A lone tryptophan, the only one in this sequence of the addiction module toxin RelE from Acidobacteriota, sits on a strand beside a helical surface rich in hydrophobic side chains. That surface is the site for a 63-residue helical minibinder.

Target: MPPPLKPVIWLGDSLRELKTFPAAVQDEMGFAIYLAQCRQKHVSAKPLKGLGAGVLEVVSDHRAGTFRAVYTVRFADRVYVLHAFQKKSETGVATPKADIDLIAQRLKQAAALNAQKG

Starting binder: NELEELYETLKMKLPQYPDVYDDEDMIKLEKAYEKAKKEGDLKKAQKIVQKMGLKLYKKVRLF

This is the structural model for those sequences.
């Protein structure tokens, strides 16, 4: 029997922000997160360095801009969506420091929430 | 073999969504995947699986 889908926990305003993206971007990011719920990996999802194992970033390029979503796969029974944002082109390919700091903060929150689950 | 696992996962989910499962375009994608995989064209097979997955996801939609 296939294992049940991992529940998704949306931290902070990550869901609200993701819902502001173009519809095609929302579908692509939702698909990546859905695959994580199925214990599979989207082909475009890559490890986000510097935050330990099991933190993935998916990048969606659209004519309206470049969009990113960051979520966890390190927890056995839950997927935590940490951050969703549009990257401004002037900072190159690297994730801006402010977004990295927010992701790190929410990763700590995810770990705390995960430790409290019954 | 990550690609085969993804394809089989999608195939297990599809019957839950009859509108997508019986869709003529989805049936063509399944046949194209099998052909691309038989021919060893893994890049094409990967693109086809992604199209299949996205078509299925539009019926799931987390949000």
């Amino acid at each position: 029997m296939p294992p049940p889908l991992k529940p998704v926990i949306w931290l902070g305003d990550s869901l609200r922000e993701l819902k502001t993206f173009p519809a095609a971007v929302q579908d692509e990011m939702g698909f990546a997160i859905y695959l994580a719920q199925c214990r599979q990996k989207h082909v475009s999802a890559k490890p986000l360095k510097g935050l330990g194992a099991g933190v993935l970033e998916v990048v969606s390029d659209h004519r309206a801009g470049t969009f990113r979503a960051v979520y966890t796969v390190r927890f056995a029974d839950r997927v935590y969506v940490l951050h969703a944002f549009q990257k401004k082109s002037e900072t190159g390919v690297a994730t801006p420091k402010a977004d990295i700091d927010l992701i790190a903060q929410r990763l700590k929150q995810a770990a705390a929430l995960n430790a409290q689950k019954g | 073999n990550e690609l085969e696992e993804l394809y089989e996962t999608l195939k297990m989910k599809l019957p839950q969504y009859p509108d997508v499962y019986d869709d003529e375009d989805m049936i063509k994608l399944e046949k194209a995947y099998e052909k691309a995989k038989k021919e060893g064209d893994l890049k094409k097979a990967q693109k086809i699986v992604q199209k299949m997955g996205l078509k299925l996801y539009k019926k799931v939609r987390l949000f």

Nothing here is measured: the structures are computed, and each change in binding reflects how a structure prediction rates that variant's interface. Every candidate is made from, and compared with, the best design so far, which I call the incumbent.

## Candidate 1: M12K, G40N, Q46N

This variant's predicted grip on the target is far looser than the incumbent's. In the starting binder, M12 on helix 1 rests against target P2, Q46 on helix 4 meets target V43, and loop residue G40 has no steady partner. Lysine may suit a proline surface poorly, or asparagine may strain the loop, but the variant cannot be placed reliably enough to tell.

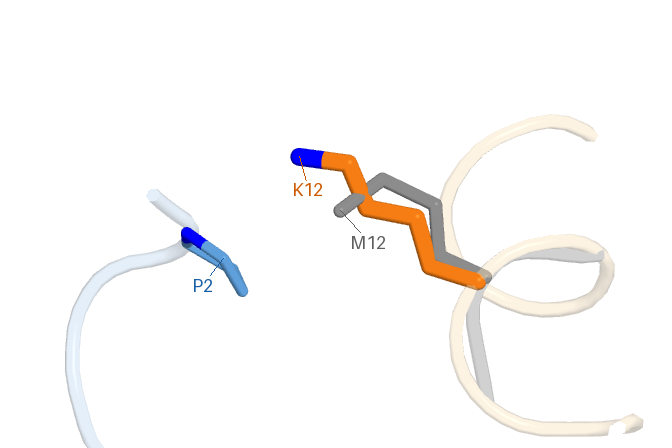
M12K near target P2, laid onto the earlier pose, with the old side chain gray, the new one orange and target residues blue. Here and below, any dashes link polar atoms that lie close in one sampled model; the text counts only contacts that most of the models share.

## Candidate 2: K13M, L54V, Y57D

For these mutations, predicted binding is far lower, and the pose is uncertain. Binder K13 only grazes the target, but helix 4 is well engaged: L54 lies against target D27 and F31, and Y57 covers D27, G30, F31 and Y34. Valine shortens one contact, while aspartate removes a ring and probably brings negative charge close to D27.

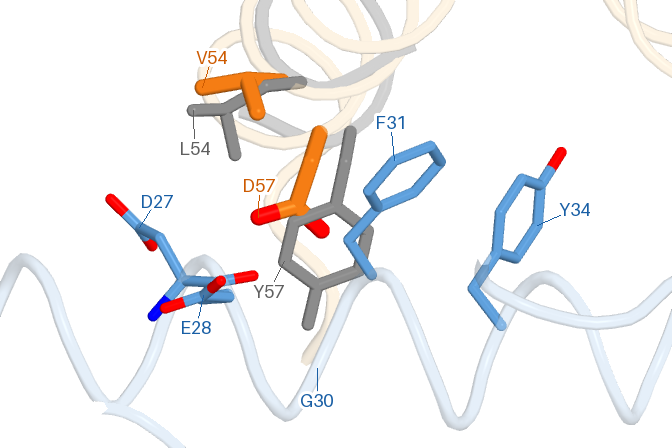
Y57D and L54V, laid onto the earlier pose, by target D27, G30, F31 and Y34.

## Candidate 3: L54I, F63L

This pair is a predicted regression from the incumbent, with no dependable pose. The binder's terminal F63 normally nestles among target W10, L15, L18, Q26 and G30. Leucine may underfill that patch, while isoleucine at binder position 54 branches nearer the backbone and may fit target F31 less well.

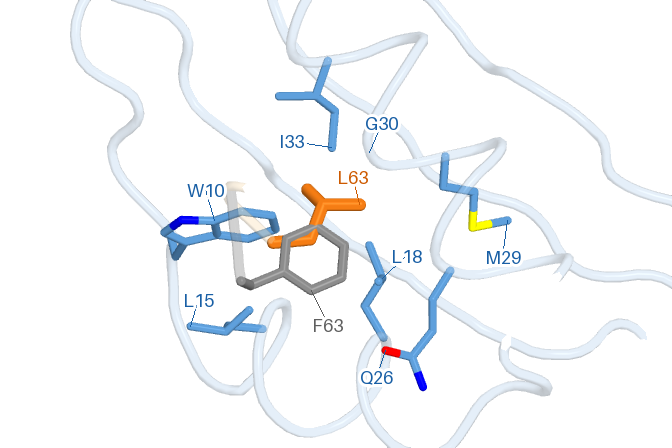
F63L, laid onto the earlier pose, near target W10, L15 and L18.

## Candidate 4: Q46E, F63W

These mutations are expected to make the binder less potent at binding. Glutamate puts a charge where binder Q46 meets hydrophobic target V43, and tryptophan may be too bulky for the patch F63 occupies. The variant's placement is too uncertain to check either idea.

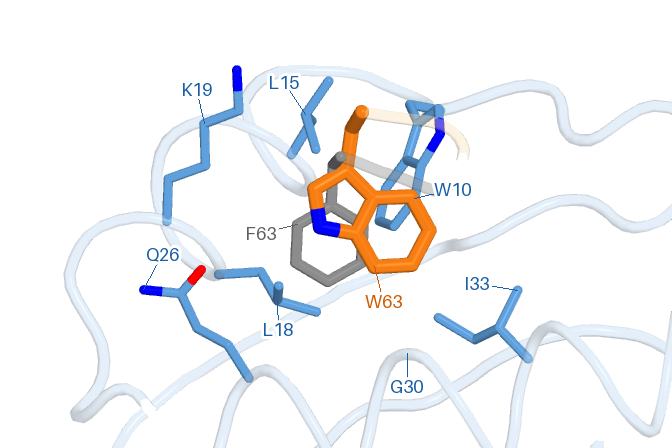
F63W near target W10, L15 and L18.

## Candidate 5: L14F, L54F, F63Y

In the modelled complex, this variant binds about as favorably as the incumbent, in a shifted pose. Binder F54 keeps target D27 and F31 and adds E28, while F14, previously a leucine with no steady partner, brushes Y34. Binder Q50 gains a hydrogen bond to the target's K41 backbone. However, Y63 loses the terminal patch, and neighboring contacts slip. Gains and losses may cancel, and the starting design stays.

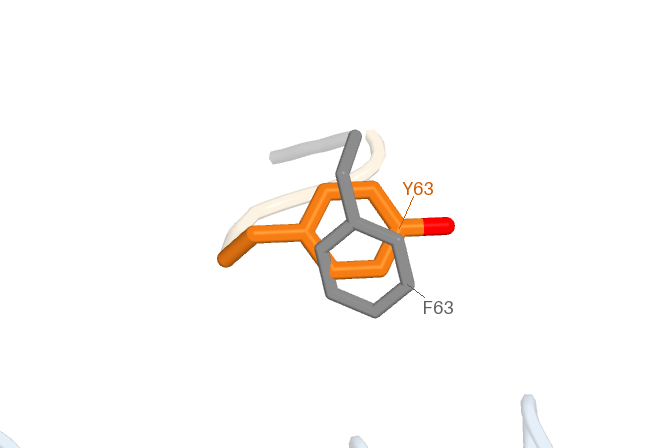
F63Y, with the old binder laid onto the new pose and no target residue close enough to draw.

## Candidate 6: R61K, L62I, F63M

This set is predicted to weaken binding greatly, and it leaves the pose unresolved. It rewrites the binder's tail, where R61 forms a salt bridge with target D27 and L62 touches I33, Y34 and Q37. Charge and hydrophobicity are preserved, so shape may be what matters, including the loss of F63's flat ring.

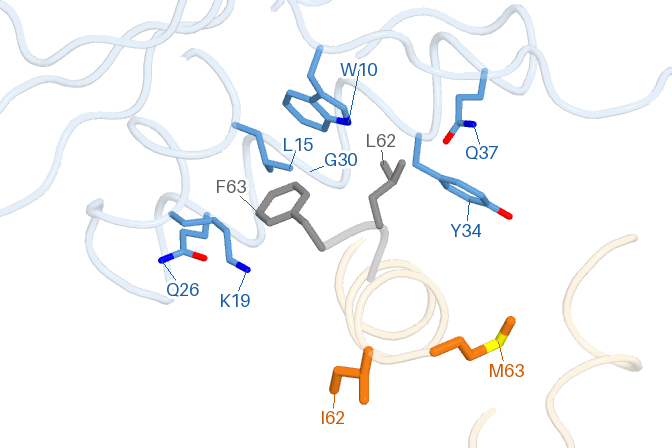
F63M and L62I, laid onto the earlier pose, by target W10, L15, Y34 and Q37.

## Candidate 7: G53Y, L62M, F63T

The predicted grip is far looser than the incumbent's, with no trustworthy placement. Binder G53 just brushes target F31, so a tyrosine there could crowd the helices apart. In the tail, methionine reshapes the contact with target Y34, and small, polar threonine seems a poor match for W10 and its neighboring leucines.

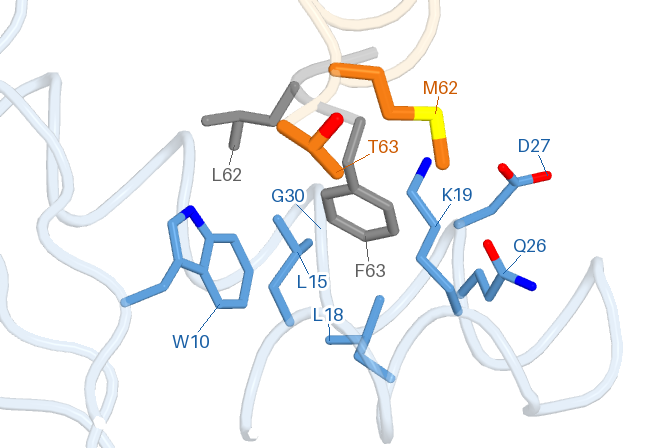
F63T and L62M near target W10, L15, L18 and G30.

## Candidate 8: E2W, L54I

For this pair, computed binding is lower and the pose is unreliable. Binder E2 only skims target Q40, so tryptophan has little obvious surface to cover. L54I, against target D27 and F31, also appears in candidate 3. That makes it a suspect, though it is not tested alone.

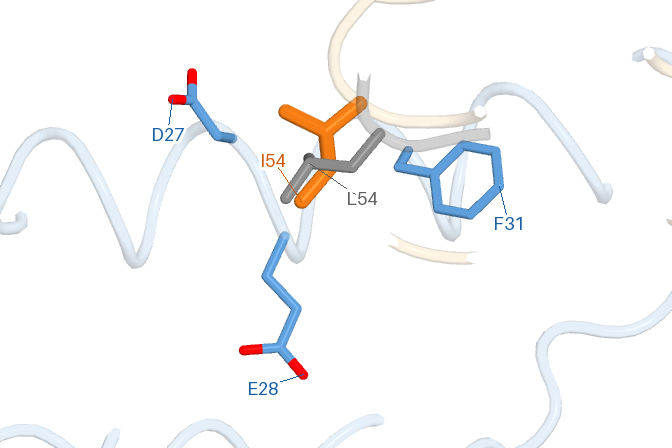
L54I beside target D27, E28 and F31.

## Candidate 9: E5S, Q50L, Y57Q

This is a large predicted regression, without a clear binding position. Binder E5 is marginal to target Q40, and Q50 touches V43, which leucine could plausibly do too. My main suspect is Y57Q, since glutamine cannot lay a broad ring across target G30, F31 and Y34.

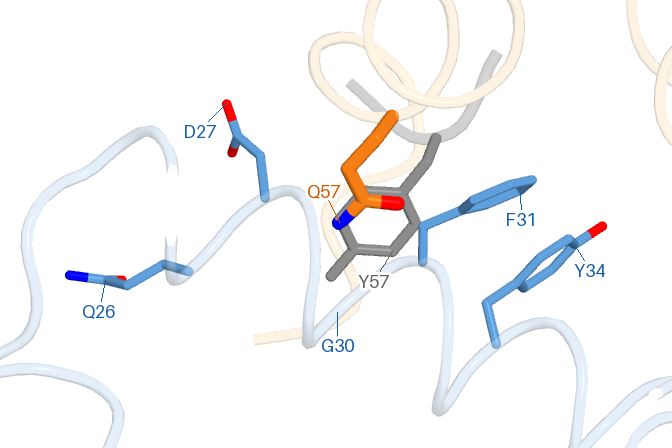
Y57Q near target D27, G30, F31 and Y34.

## Candidate 10: L6R, F63L

These mutations are expected to leave the binder far less potent, and its pose is in doubt. Arginine introduces charge where binder L6 meets target L35, and F63L again takes the ring away from W10. Both plausibly cost hydrophobic contact.

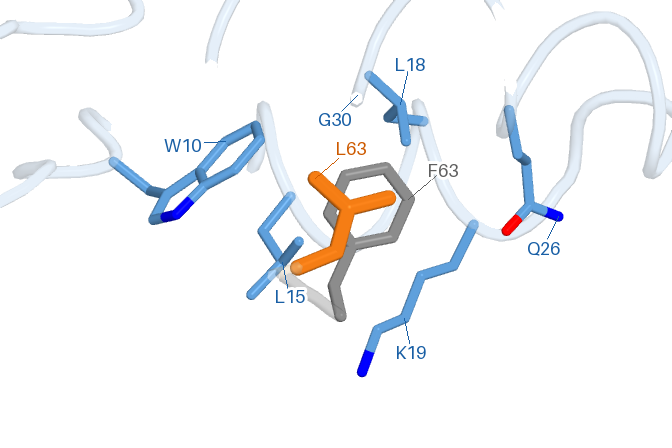
F63L near target W10, L15, L18 and Q26.

## Candidate 11: L10F, Q50Y, L54F

In the modelled complex, this variant binds far more favorably and becomes the incumbent. Binder F10 reaches target L35, where L10 had no steady contact. Y50 extends from target V43 to F31 and H42 and hydrogen-bonds to the V43 backbone, while F54 retains D27 and F31.

Elsewhere, binder K13 gains a hydrogen bond to the target's P3 backbone, Y57 gains one to D27, and K58 forms a salt bridge with D27. Binder L62 gives up I33 and Q37. The larger rings probably fill space and seat both helices better, but the credit belongs to the set.

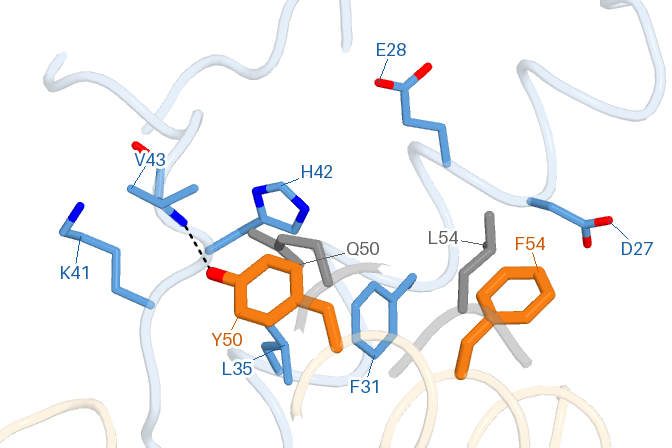
Q50Y and L54F by target D27, F31, H42 and V43.

## Candidate 12: Q46L, Y50H, F54M

This set is predicted to weaken binding sharply. Binder L46 settles against target V43, and M54 still touches D27 and F31. H50 hydrogen-bonds to target E28 and H42 but gives up V43, backbone bond included. The binder's K13 bond to P3 and its Y57 and K58 links to D27 also vanish, suggesting that the new contacts cannot replace the seating the larger rings provide.

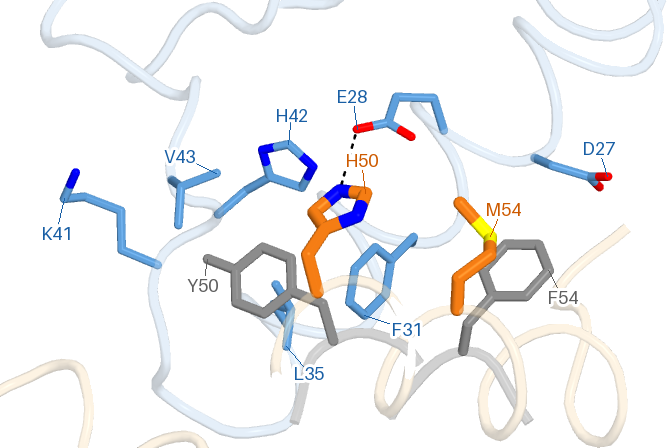
Y50H and F54M near target E28, F31, H42 and V43.

## Candidate 13: K13R, L56I

The predicted grip is tighter, making this the incumbent. Binder R13 keeps lysine's contacts with target P2 and C38 and its bond to the P3 backbone, and adds L5. Binder T9 also reaches C38. This broader helix 1 contact may outweigh the costs: R13 sits near positively charged target R39, I56 only grazes the Y34 that L56 lay against, and Y57 loses its bond to D27.

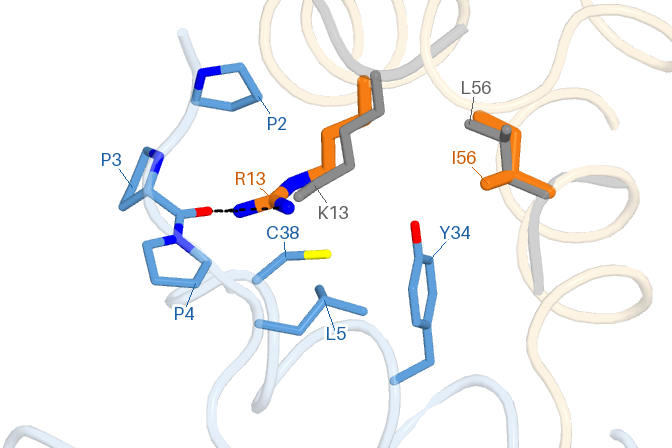
K13R and L56I by target P2, P3, L5, Y34 and C38.

## Candidate 14: M12R, R13Y, F54Q

For these mutations, predicted binding is far lower. Binder R12 still touches target P2, and Y13 preserves arginine's contacts with P2, L5 and C38 and the P3 backbone bond. The clearer damage is on helix 4: Q54 retains only target F31, and Y57 and K58 both lose D27. That points toward F54Q without isolating it.

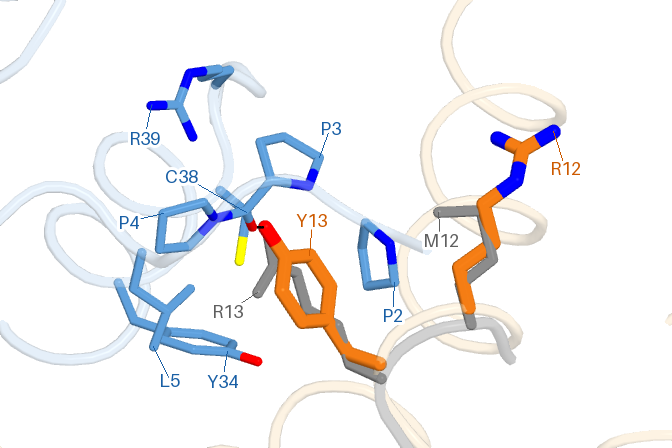
R13Y and M12R near target P2, P3, L5 and C38.

## Candidate 15: Y50I, Y57W, F63M

This is a steep predicted regression from the incumbent. Binder W57 keeps tyrosine's partners and adds a hydrogen bond to the target's G30 backbone. But I50 loses target H42 and V43 and hardly reaches F31, while M63 has no steady hold on the W10 patch. Losing both flanking anchors probably outweighs anything gained between them.

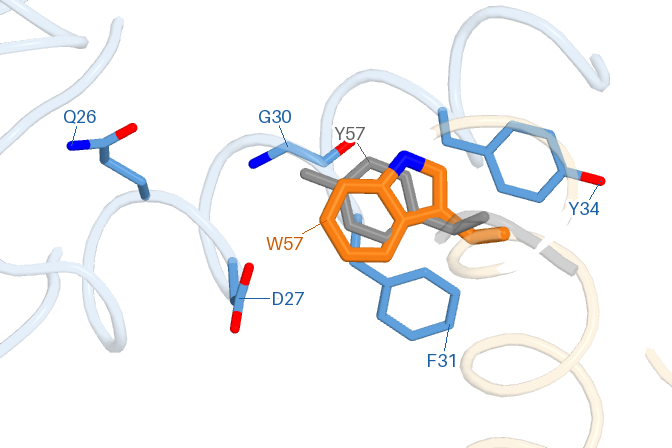
Y57W against target D27, G30, F31 and Y34.

## Candidate 16: L6M, R13M, I56R

These mutations are expected to make the binder far less potent. Binder M6 touches target Q40, as the incumbent's L6 does, and R56 makes fuller contact with Y34 than I56. M13, however, turns to Y34 and abandons target P2, L5, C38 and the P3 backbone. Methionine lacks a side-chain hydrogen bond donor, which may explain the lost anchor.

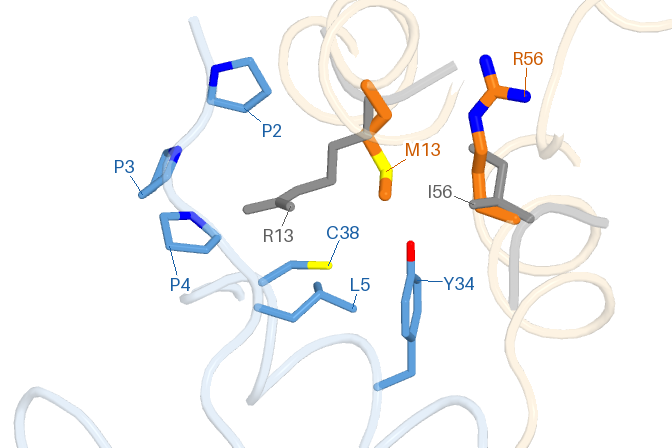
R13M and I56R near target P2, P3, Y34 and C38.

## Candidate 17: R13Y, V49A, I56L

In the modelled complex, this variant binds more favorably and takes over as incumbent. Binder Y13 keeps target P2, L5, C38 and the P3 backbone bond without putting a positive charge near R39. Restored L56 lies against target Y34 again, and Y57 regains its bond to D27. Neither V49 nor A49 has a steady target contact, so contacts cannot explain any effect there. R13Y also appears in candidate 14, so that candidate's loss probably comes from its companions.

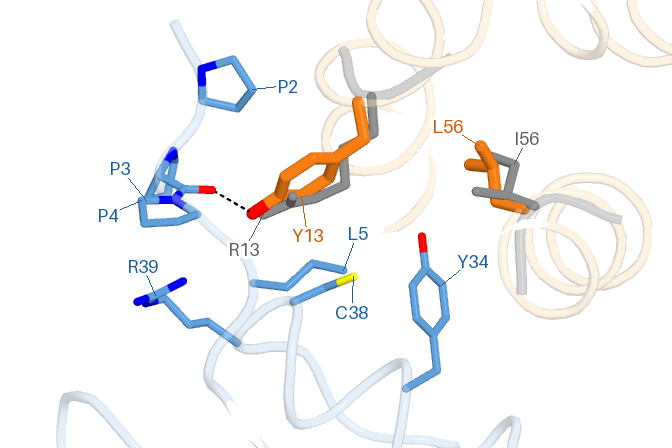
R13Y and I56L by target P2, P3, L5, Y34 and R39.

## Candidate 18: Q16M, K58R

This pair is predicted to leave binding about as it is, so the incumbent stays. Binder M16 rests against target P2, which Q16 only brushes, and M12 picks up P3. R58 keeps lysine's salt bridge with target D27, suggesting that either positive side chain serves.

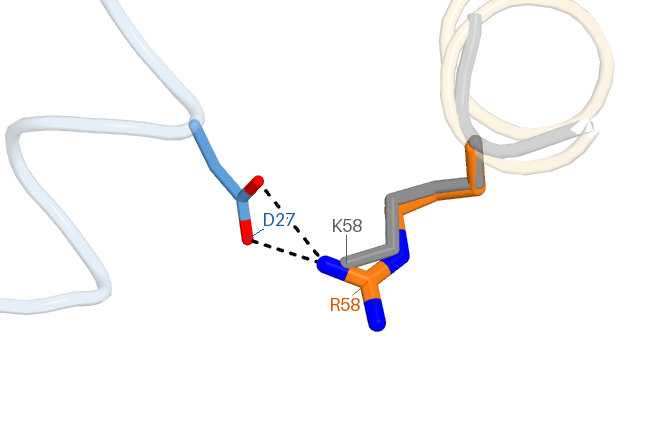
K58R beside target D27.

## What the target wants

The best design overall is candidate 17, carrying L10F, K13Y, V49A, Q50Y and L54F. Its modelled interface is confident, and its predicted binding is far better than the starting design's.

Final binder: NELEELYETFKMYLPQYPDVYDDEDMIKLEKAYEKAKKEGDLKKAQKIAYKMGFKLYKKVRLF

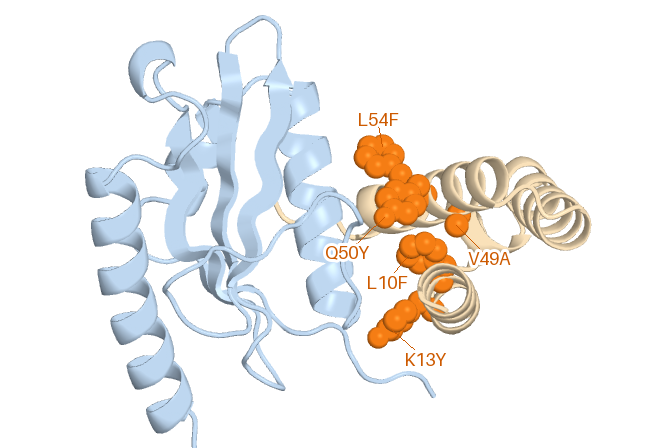
The final complex, with the target pale blue, the binder pale orange and side chains that differ from the start as orange spheres.

The predictions favor aromatic side chains along binder helix 4: Y50 against target F31, H42 and V43, with a bond to the V43 backbone, F54 against D27 and F31, and Y57 across G30, F31 and Y34. Target D27 suits nearby positive charge, supplied by binder K58 and R61, while Y34 takes hydrophobic contact from L56 and V60.

On helix 1, they favor F10 against target L35 and a residue at position 13 that can both cover P2 and donate a hydrogen bond to the P3 backbone. Tyrosine does this without bringing charge near R39. At the tail, phenylalanine is the only residue tried at position 63 that is seen holding target W10, L15 and L18.

Avoid smaller side chains at binder positions 50, 54 and 57, methionine at 13, and casual replacement of F63. Every candidate mixes mutations, so these predicted preferences are firmer as a pattern than at any single position.